# Interface edits in a nanobody against an ASCH domain-containing protein

Target, an ASCH domain-containing protein from Candidatus Acetothermia bacterium (possibly a single domain of it): MYLPMFAESIRRIQRGEKTTTLRSLKYTYAIGEKLTLEGTDLLIEITDRKQITVPDDLTPKIARGEGYESVQEMVEALKARYRGNYVMPQWLYTFTLIKSKTSVTKTAV

Starting nanobody: QVQLQESGGGLVQAGGSLRLSCAVSGITLSILNMYWYRQAPGKQRELVAIITRLGNINYADSAKGRFTISRDNTKNTVYLQMDNLKPEDTAVYYCNARDTSGSYWGQGTQVTVSS

Predicted complex (target, then binder):
Amino acid sequence: MYLPMFAESIRRIQRGEKTTTLRSLKYTYAIGEKLTLEGTDLLIEITDRKQITVPDDLTPKIARGEGYESVQEMVEALKARYRGNYVMPQWLYTFTLIKSKTSVTKTAV
Amino acid sequence: QVQLQESGGGLVQAGGSLRLSCAVSGITLSILNMYWYRQAPGKQRELVAIITRLGNINYADSAKGRFTISRDNTKNTVYLQMDNLKPEDTAVYYCNARDTSGSYWGQGTQVTVSS
């Protein structure tokens, strides 16, 4: 299964700067399930899933995990994304990056 | 300059079907992730379906098995086929397009499902 993500977010995941993703879709994945980042050979493992209310439940930790410098920056970005009308429910997924199979096998041939 | 126009909403009896369209202008569909959302009176807007620029599809639990999202890049249009409609599907349906820098919204189309 694939997780949609733009290239900037993928780079941040690879650098360890992004460890969560906020989605308006409850994915059917089990905790511990492995997902491919769409358009790559990179794998992540879902380690937690939490329903949150936007903006009330946002914290500095969540904002930093999503790649914002502040809760205010994240609120402004979400307002722009949704044209001021938040989509609910929201789901915060926590994940870890798993080493790519391509990078493990590149030396075997 | 980017415009999204939904169509195909209307009044339908429970168990019926509707096909929604989202015509996109000012940007090519092939670089966009496309979303259908809905908002019922007194409720918050919720996601229904996703089709990514790479063709990957995801549905909300409420839509699985009843709704089908698709795209036609030659017509620059995204569709939502809605089958086995229920009164709780009554809402304004919105299409949303996202690229790397922007989020674009249509005005919405009303779907009303009578029992």
């Amino acid at each position: 299964m694939y997780l949609p993500m733009f290239a900037e977010s993928i780079r941040r995941i690879q650098r360890g700067e992004k460890t969560t993703t906020l989605r308006s879709l409850k994915y059917t994945y089990a905790i511990g399930e492995k997902l491919t980042l769409e358009g790559t050979d990179l794998l992540i493992e879902i380690t937690d899933r939490k329903q949150i209310t936007v903006p009330d439940d946002l914290t500095p930790k969540i904002a930093r995990g999503e790649g914002y410098e502040s809760v205010q920056e994240m609120v402004e970005a979400l307002k722009a994304r949704y044209r001021g009308n938040y989509v609910m429910p929201q789901w915060l997924y926590t994940f870890t990056l798993i080493k790519s199979k391509t990078s493990v096998t590149k030396t075997a041939v | 300059q980017v415009q999204l126009q939904e169509s195909g909403g209307g009044l339908v009896q429970a168990g019926g079907s509707l096909r929604l369209s989202c015509a996109v202008s000012g940007i090519t569909l092939s670089i966009l992730n496309m979303y259908w959302y809905r908002q019922a009176p007194g409720k918050q807007r919720e996601l229904v379906a996703i089709i990514t620029r790479l063709g990957n599809i995801n549905y909300a639990d409420s839509a699985k098995g009843r709704f089908t999202i698709s795209r036609d890049n030659t017509k620059n249009t995204v569709y939502l086929q809605m089958d086995n409609l229920k009164p709780e599907d009554t809402a304004v349906y919105y299409c949303n397009a996202r690229d790397t820098s922007g989020s674009y919204w249509g005005q919405g189309t009303q779907v009303t499902v009578s029992s």

Residues were numbered sequentially along each chain, not by an antibody scheme. All structures were computed, and every reported effect rests on a prediction about the interface rather than a measurement.

The site consisted largely of target loops. Initially, the nanobody's CDR2 met target Tyr2, Pro4, Leu25, Tyr27 and Glu38, while CDR1 and CDR3 lay against Phe6. CDR3 also reached helical Arg81, and the framework covered Ser24, Leu25 and much of the stretch from Arg81 to Met88. Each trial modified the working design, the best sequence up to that point.

## Trial 1

For Asn56Arg with Thr100Ile, the model indicated greatly impaired binding. In CDR2, Asn56 had rested on target Tyr2 and hydrogen-bonded to Glu38; in CDR3, Thr100 had lain against target Phe6. The variant could not be placed reliably, although arginine might seem suited to a glutamate and isoleucine to an aromatic ring.

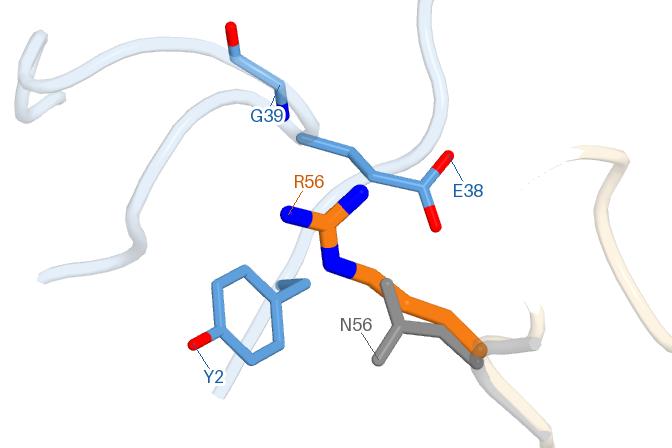
Asn56Arg overlaid on the earlier pose near target Tyr2, Glu38 and Gly39, with the old side chain gray, the new orange and target residues blue. The close-ups each come from a single predicted structure, whose polar contacts are dashed; the text follows the consensus of the predictions, so the two can differ.

## Trial 2

With Ile50Ser and Ser103Thr, affinity was expected to fall sharply. Ile50 of CDR2 had contacted target Leu25, and Ser103 of CDR3 had hydrogen-bonded to the target Arg81 backbone. No dependable pose emerged. Lost hydrophobic contact or crowding by threonine's methyl group could have been responsible.

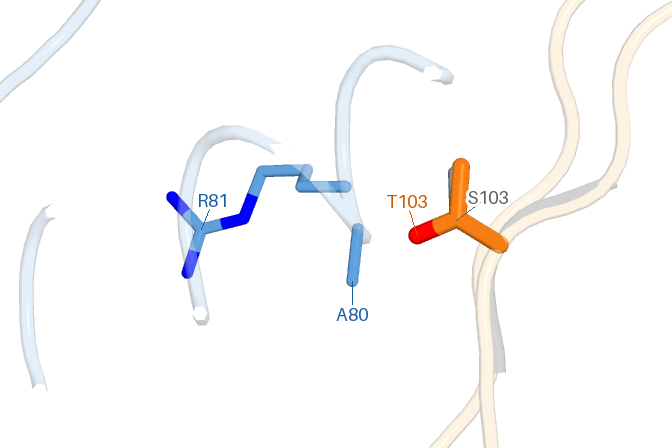
Ser103Thr overlaid on the earlier pose beside target Ala80 and Arg81.

## Trial 3

The Asn58Leu/Ser103Trp variant's predicted affinity was far below the working design's. Asn58 of CDR2 had sat against target Leu25 and Tyr27, and Ser103 against Arg81. The new binding mode was uncertain, but the large indole may have fitted poorly where serine had approached the target backbone.

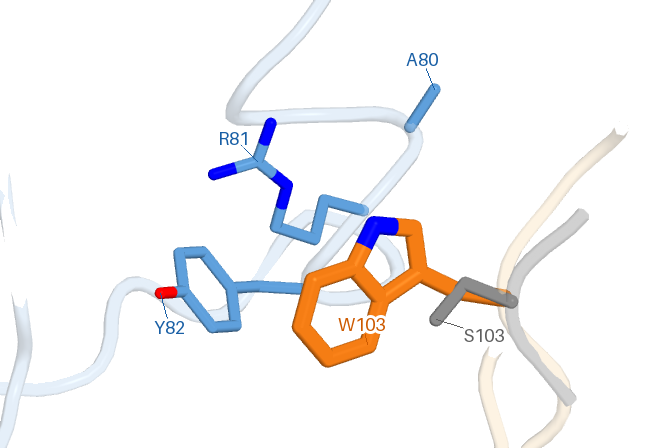
Ser103Trp overlaid on the earlier pose near target Ala80, Arg81 and Tyr82.

## Trial 4

Modelling of Leu54Phe with Thr100Ser indicated improved binding. Phe54 in CDR2 kept leucine's contact with target Glu38 and also reached Gly39, whereas Ser100 largely withdrew from target Phe6. The broader aromatic surface plausibly helped, although neither edit was isolated. Both entered the working design.

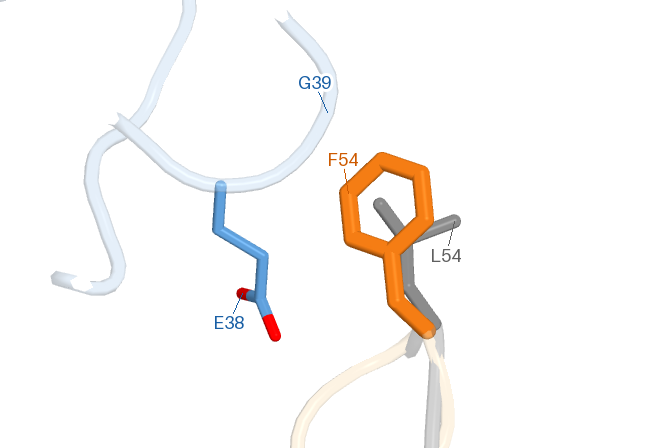
Leu54Phe beside target Glu38 and Gly39.

## Trial 5

On introducing Asn33His and Gly102Lys, affinity was predicted to decrease. Asn33 of CDR1 had contacted target Phe6; histidine instead met Pro4 and hydrogen-bonded to Glu38. Lys102 in CDR3 only grazed Phe6, where glycine had made no stable contact.

Elsewhere, binder Ile50 settled against target Leu25 and Ser100 formed a backbone hydrogen bond with Ala7, but Asn56 lost its packing against Glu38 and Arg98 left Arg81. These mixed changes did not identify a cause, and the pair was dropped.

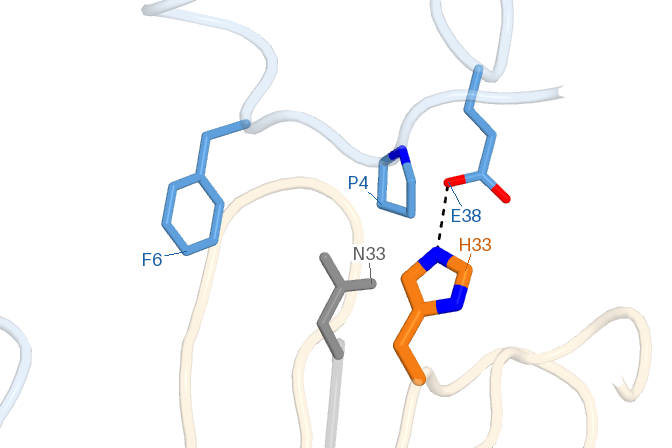
Asn33His among target Pro4, Phe6 and Glu38.

## Trial 6

Asn58Arg with Ser103Tyr seemingly left a much lower computed affinity than the working design's. Arg58 traded close contact with target Leu25 and Tyr27 for glancing contacts with Met1, Tyr2, Leu25 and Tyr29. Tyr103 still hydrogen-bonded to target Arg81, though no longer to its backbone. Binder Asn56 and Arg98 also lost packing, suggesting that the larger side chains loosened the surrounding interface.

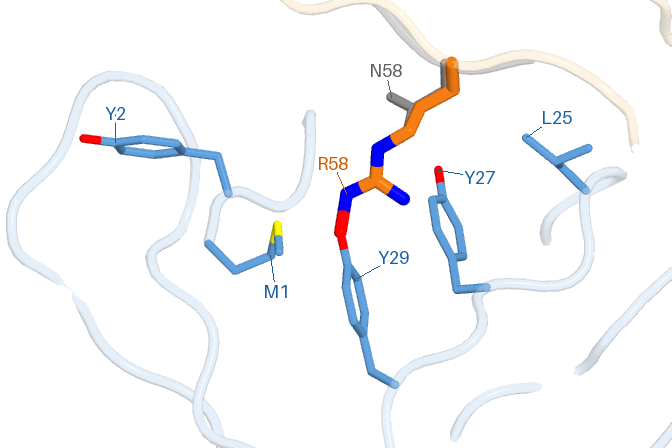
Asn58Arg near target Met1, Tyr2, Leu25, Tyr27 and Tyr29.

## Trial 7

The prediction for Asn56Arg with Asn58Glu was severely weakened binding. The two asparagines had engaged target Glu38 and the Leu25/Tyr27 patch, respectively, and the variant had no well-defined pose. Longer, charged side chains may have suited this partly hydrophobic surface less than compact amides did.

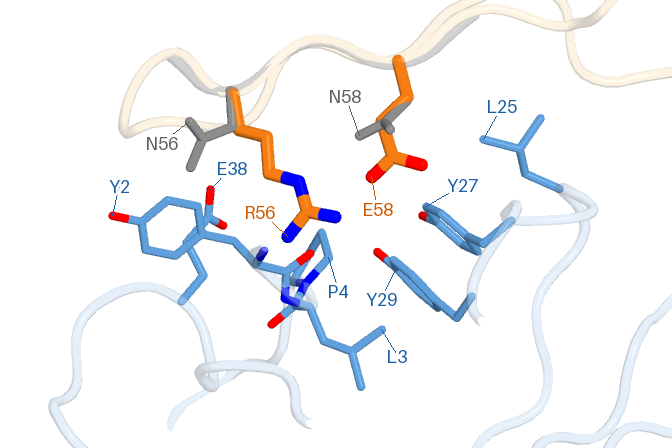
Asn56Arg and Asn58Glu overlaid on the earlier pose near target Tyr2, Leu25, Tyr27 and Glu38.

## Trial 8

Given Tyr59Phe and Arg98Lys, affinity was expected to decline. Position 59 in CDR2 only brushed target Leu25 with either ring. Lys98 in CDR3 still lay against target Arg81, without arginine's close approach of like charges, and binder Ile50 gained contact with Leu25. These apparently benign changes did not explain the loss, and neither edit was kept.

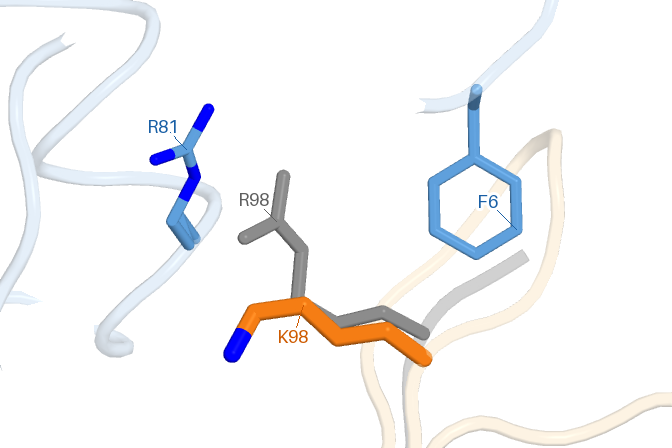
Arg98Lys beside target Phe6 and Arg81.

## Trial 9

Relative to the working design, the Asn56Lys/Tyr59Pro variant had far lower modelled affinity. Asn56 had hydrogen-bonded to target Glu38, while Tyr59 had scarcely reached Leu25. The model found no convincing placement. A positive charge at position 56 again accompanied a loss, although proline could also have distorted the nanobody backbone.

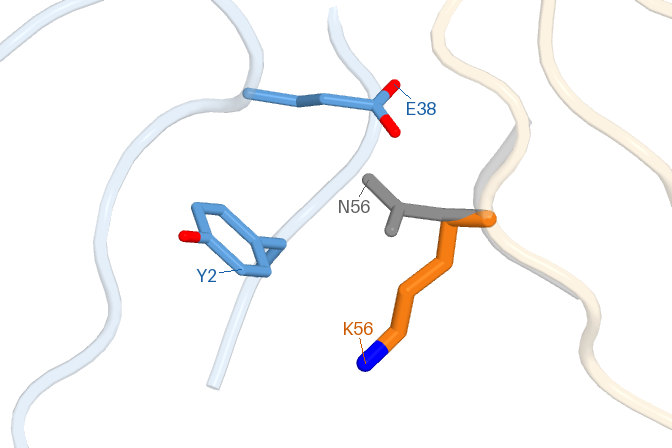
Asn56Lys overlaid on the earlier pose near target Tyr2 and Glu38.

## Trial 10

For Asn33His with Thr52Ile, the model indicated stronger binding, and the pair was carried forward. His33 left target Phe6 to lie against Pro4 and Glu38, hydrogen-bonding to the latter. Ile52 in CDR2 retained threonine's contact with Pro4 but gave up its packing and hydrogen bond with Glu38.

The pose shifted. Binder Arg53 formed a salt bridge with Glu38, Ile50 met Leu25, and framework Arg45 exchanged its Asn85 contact for a backbone hydrogen bond with Tyr86. Binder Phe54 left Gly39, and Asn56 lost its bond to Glu38.

Because His33 had accompanied a loss in trial 5, context evidently mattered. Histidine may have taken over threonine's polar role, leaving isoleucine to cover the nonpolar proline ring.

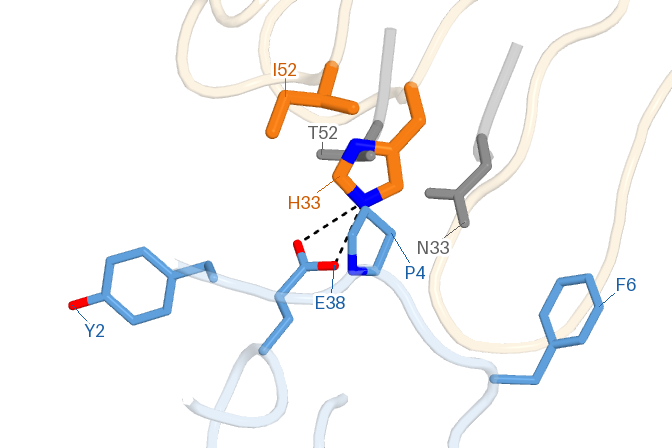
Asn33His and Thr52Ile among target Tyr2, Pro4, Phe6 and Glu38.

## Trial 11

With Arg98Pro and Gly102Ser, affinity was predicted to drop steeply. In the working design, Arg98 now lay against target Phe6, which Gly102 merely skimmed. The variant's pose was unresolved. Proline removed a long side chain able to cover the ring and may also have constrained CDR3.

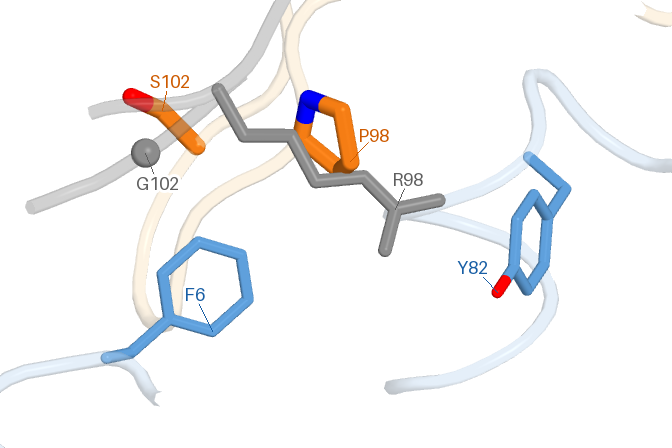
Arg98Pro and Gly102Ser overlaid on the earlier pose near target Phe6 and Tyr82.

## Trial 12

The Arg98Ala/Gly102Leu variant's computed affinity was also far below the working design's. No reliable complex was obtained. Alanine was presumably too short to replace arginine against target Phe6, and leucine at the peripheral position 102 did not compensate.

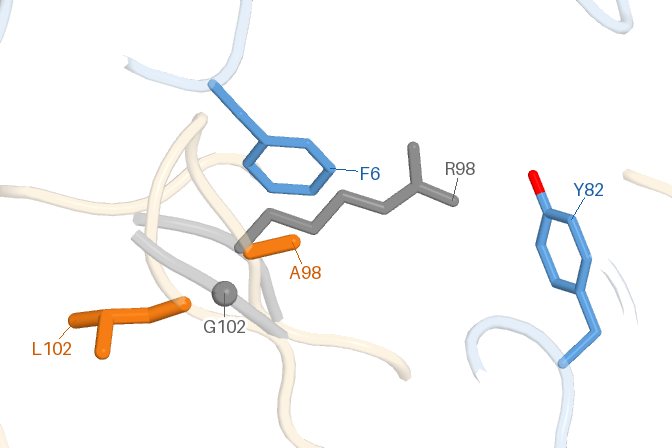
Arg98Ala and Gly102Leu overlaid on the earlier pose near target Phe6 and Tyr82.

## Trial 13

Modelling of His33Asn with Arg98Glu indicated greatly impaired binding. The edits removed the histidine serving target Pro4 and Glu38 and reversed the charge beside Phe6, leaving no trustworthy pose. An aromatic face generally favors a cation over a carboxylate, but either edit could have caused the loss.

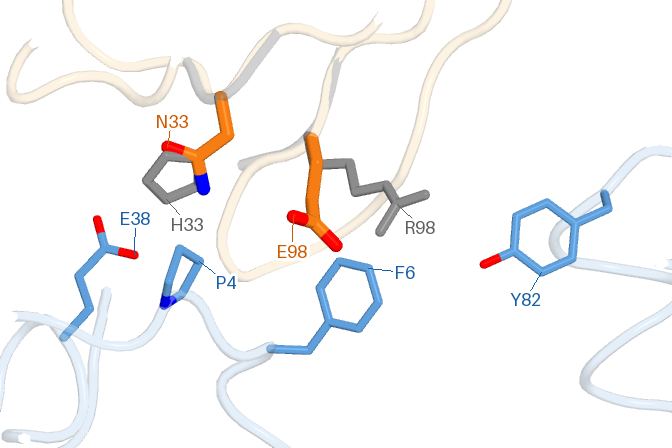
His33Asn and Arg98Glu overlaid on the earlier pose near target Pro4, Phe6, Glu38 and Tyr82.

## Trial 14

On introducing Tyr59Phe and Gly102Trp, affinity was expected to stay about the same. Like their predecessors, Phe59 only brushed target Leu25 and Trp102 only brushed Phe6. Neither was adopted. Their tolerance suggested, without proving it, that position 98 lay behind the losses in trials 8, 11 and 12.

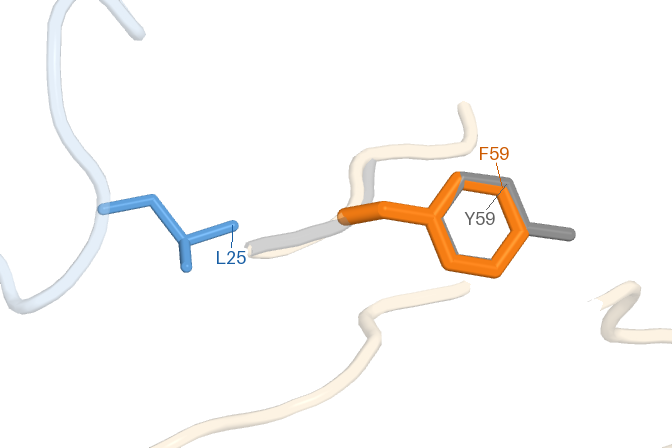
Tyr59Phe beside target Leu25.

## Trial 15

The Ile50Val/Ser100Gln variant had higher predicted affinity than the working design, and replaced it. The shorter Val50 retained only marginal contact with target Leu25. Gln100 preserved serine's backbone hydrogen bond with target Ala7, while adding hydrogen bonds to the backbones of Met5 and Glu38 and packing against Glu38. Its longer reach and terminal amide offered the likelier explanation, although the edits were not separated.

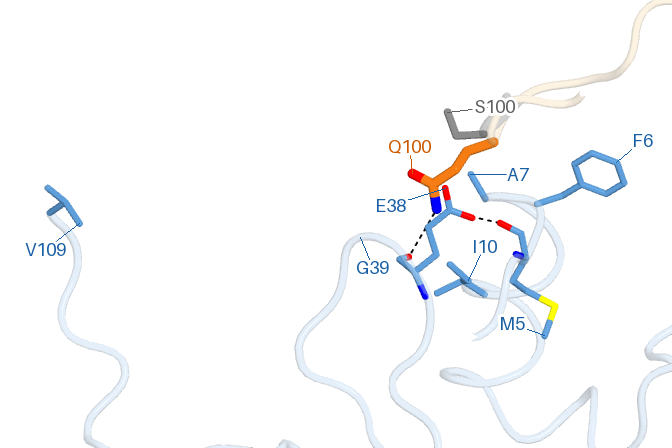
Ser100Gln among target Met5, Phe6, Ala7, Glu38 and Gly39.

## Trial 16

The prediction for Phe54Arg with Gln100Thr was weaker binding, so both were discarded. Arg54 lay against target Tyr2 and Glu38, as phenylalanine had by this stage, without forming a salt bridge. Thr100 kept only the backbone bond to target Ala7, and binder His33 lost its hydrogen bond to Glu38. Threonine was probably too short to sustain glutamine's polar network.

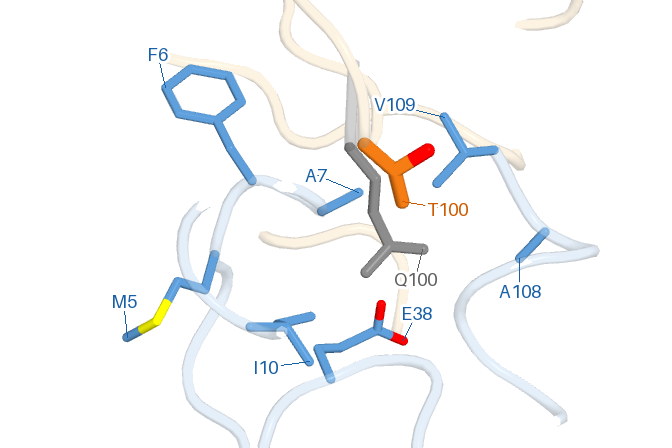
Gln100Thr near target Met5, Phe6, Ala7 and Glu38.

## Trial 17

Given Val50Tyr and Asn58Leu, affinity was expected to decrease greatly. Both original residues had lightly touched target Leu25, with Asn58 also near Thr28. The variant could not be positioned with confidence. Tyrosine may have crowded Leu25, though Asn58Leu had also featured in the large loss of trial 3.

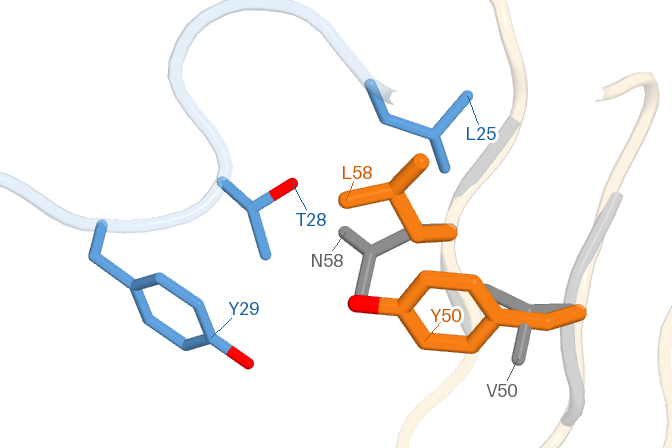
Val50Tyr and Asn58Leu overlaid on the earlier pose near target Leu25, Thr28 and Tyr29.

## Trial 18

Against the working design, the Arg53Tyr/Arg98Trp variant showed far lower modelled affinity. Arg53 of CDR2 had by now only grazed target Glu38, while Arg98 still covered Phe6. No credible pose remained. Aromatic bulk apparently could not substitute for these flexible cations, at least at both positions together.

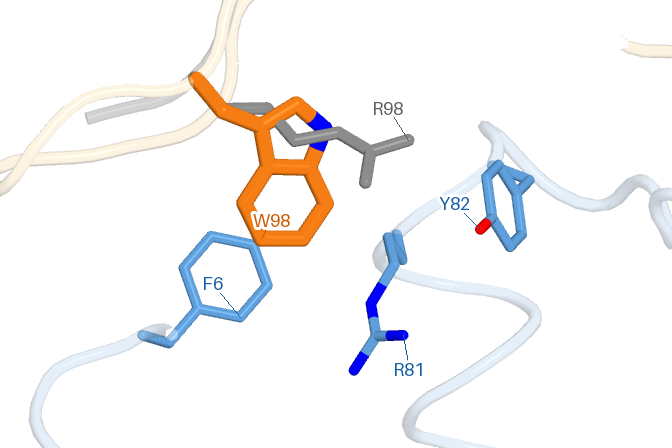
Arg98Trp overlaid on the earlier pose near target Phe6, Arg81 and Tyr82.

## Trial 19

For Arg53Gly with Ser103Gly, the model indicated severely impaired binding and gave no settled pose. Arg53 and Ser103 had made only faint contact with target Glu38 and Arg81, respectively, so direct contacts did not account for the result. Greater loop flexibility was one possibility.

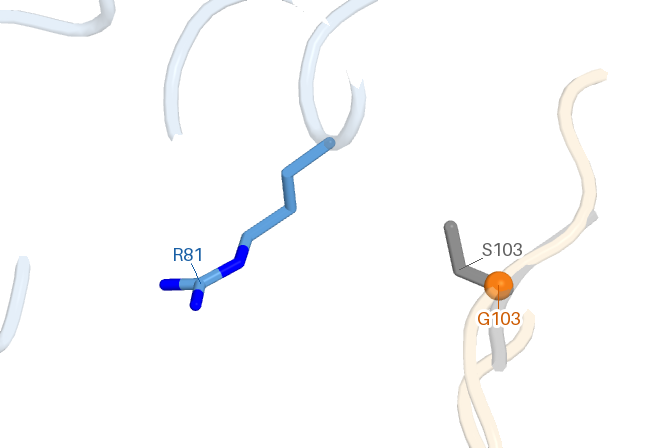
Ser103Gly overlaid on the earlier pose beside target Arg81.

## Final design and the target's preferences

The best design, from trial 15, carried Asn33His, Ile50Val, Thr52Ile, Leu54Phe and Thr100Gln. Its interface was confidently modelled, and its predicted binding far exceeded that of the starting nanobody.

Final sequence: QVQLQESGGGLVQAGGSLRLSCAVSGITLSILHMYWYRQAPGKQRELVAVIIRFGNINYADSAKGRFTISRDNTKNTVYLQMDNLKPEDTAVYYCNARDQSGSYWGQGTQVTVSS

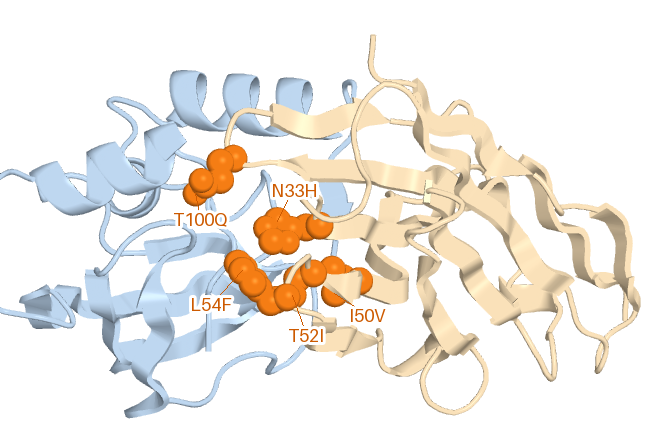
The final complex, with the target pale blue, the nanobody pale orange and side chains differing from the start as orange spheres.

The predictions favored neutral hydrogen-bonding groups around target Glu38: binder His33 against that residue, and Gln100 reaching its backbone and that of Met5. Alongside these, they favored aliphatic Ile52 on target Pro4, aromatic Phe54 on Tyr2 and Glu38, and the long, cationic Arg98 on Phe6.

The unedited framework carried the remainder. Binder Tyr37 and Trp105 supplied aromatic packing around target Tyr82, Arg83 and Val87, with Trp105 also bonding to the Arg81 backbone. Arg45 paired through its backbone with target Tyr86 and Met88, Gln39 hydrogen-bonded to Asn85, Gln44 met Met88, and Leu47 covered Ser24 and Leu25.

Since all edits came in pairs, individual preferences remained inferences. The predictions favored a modest aliphatic side chain at binder position 50 and retention of Arg53, Asn56, Asn58 and Ser103, while Phe59 and Trp102 were tolerated without benefit. They argued against replacing Arg98, placing proline at 59, enlarging position 103, or adding positive charge at 54 or 56 merely because Glu38 lay nearby.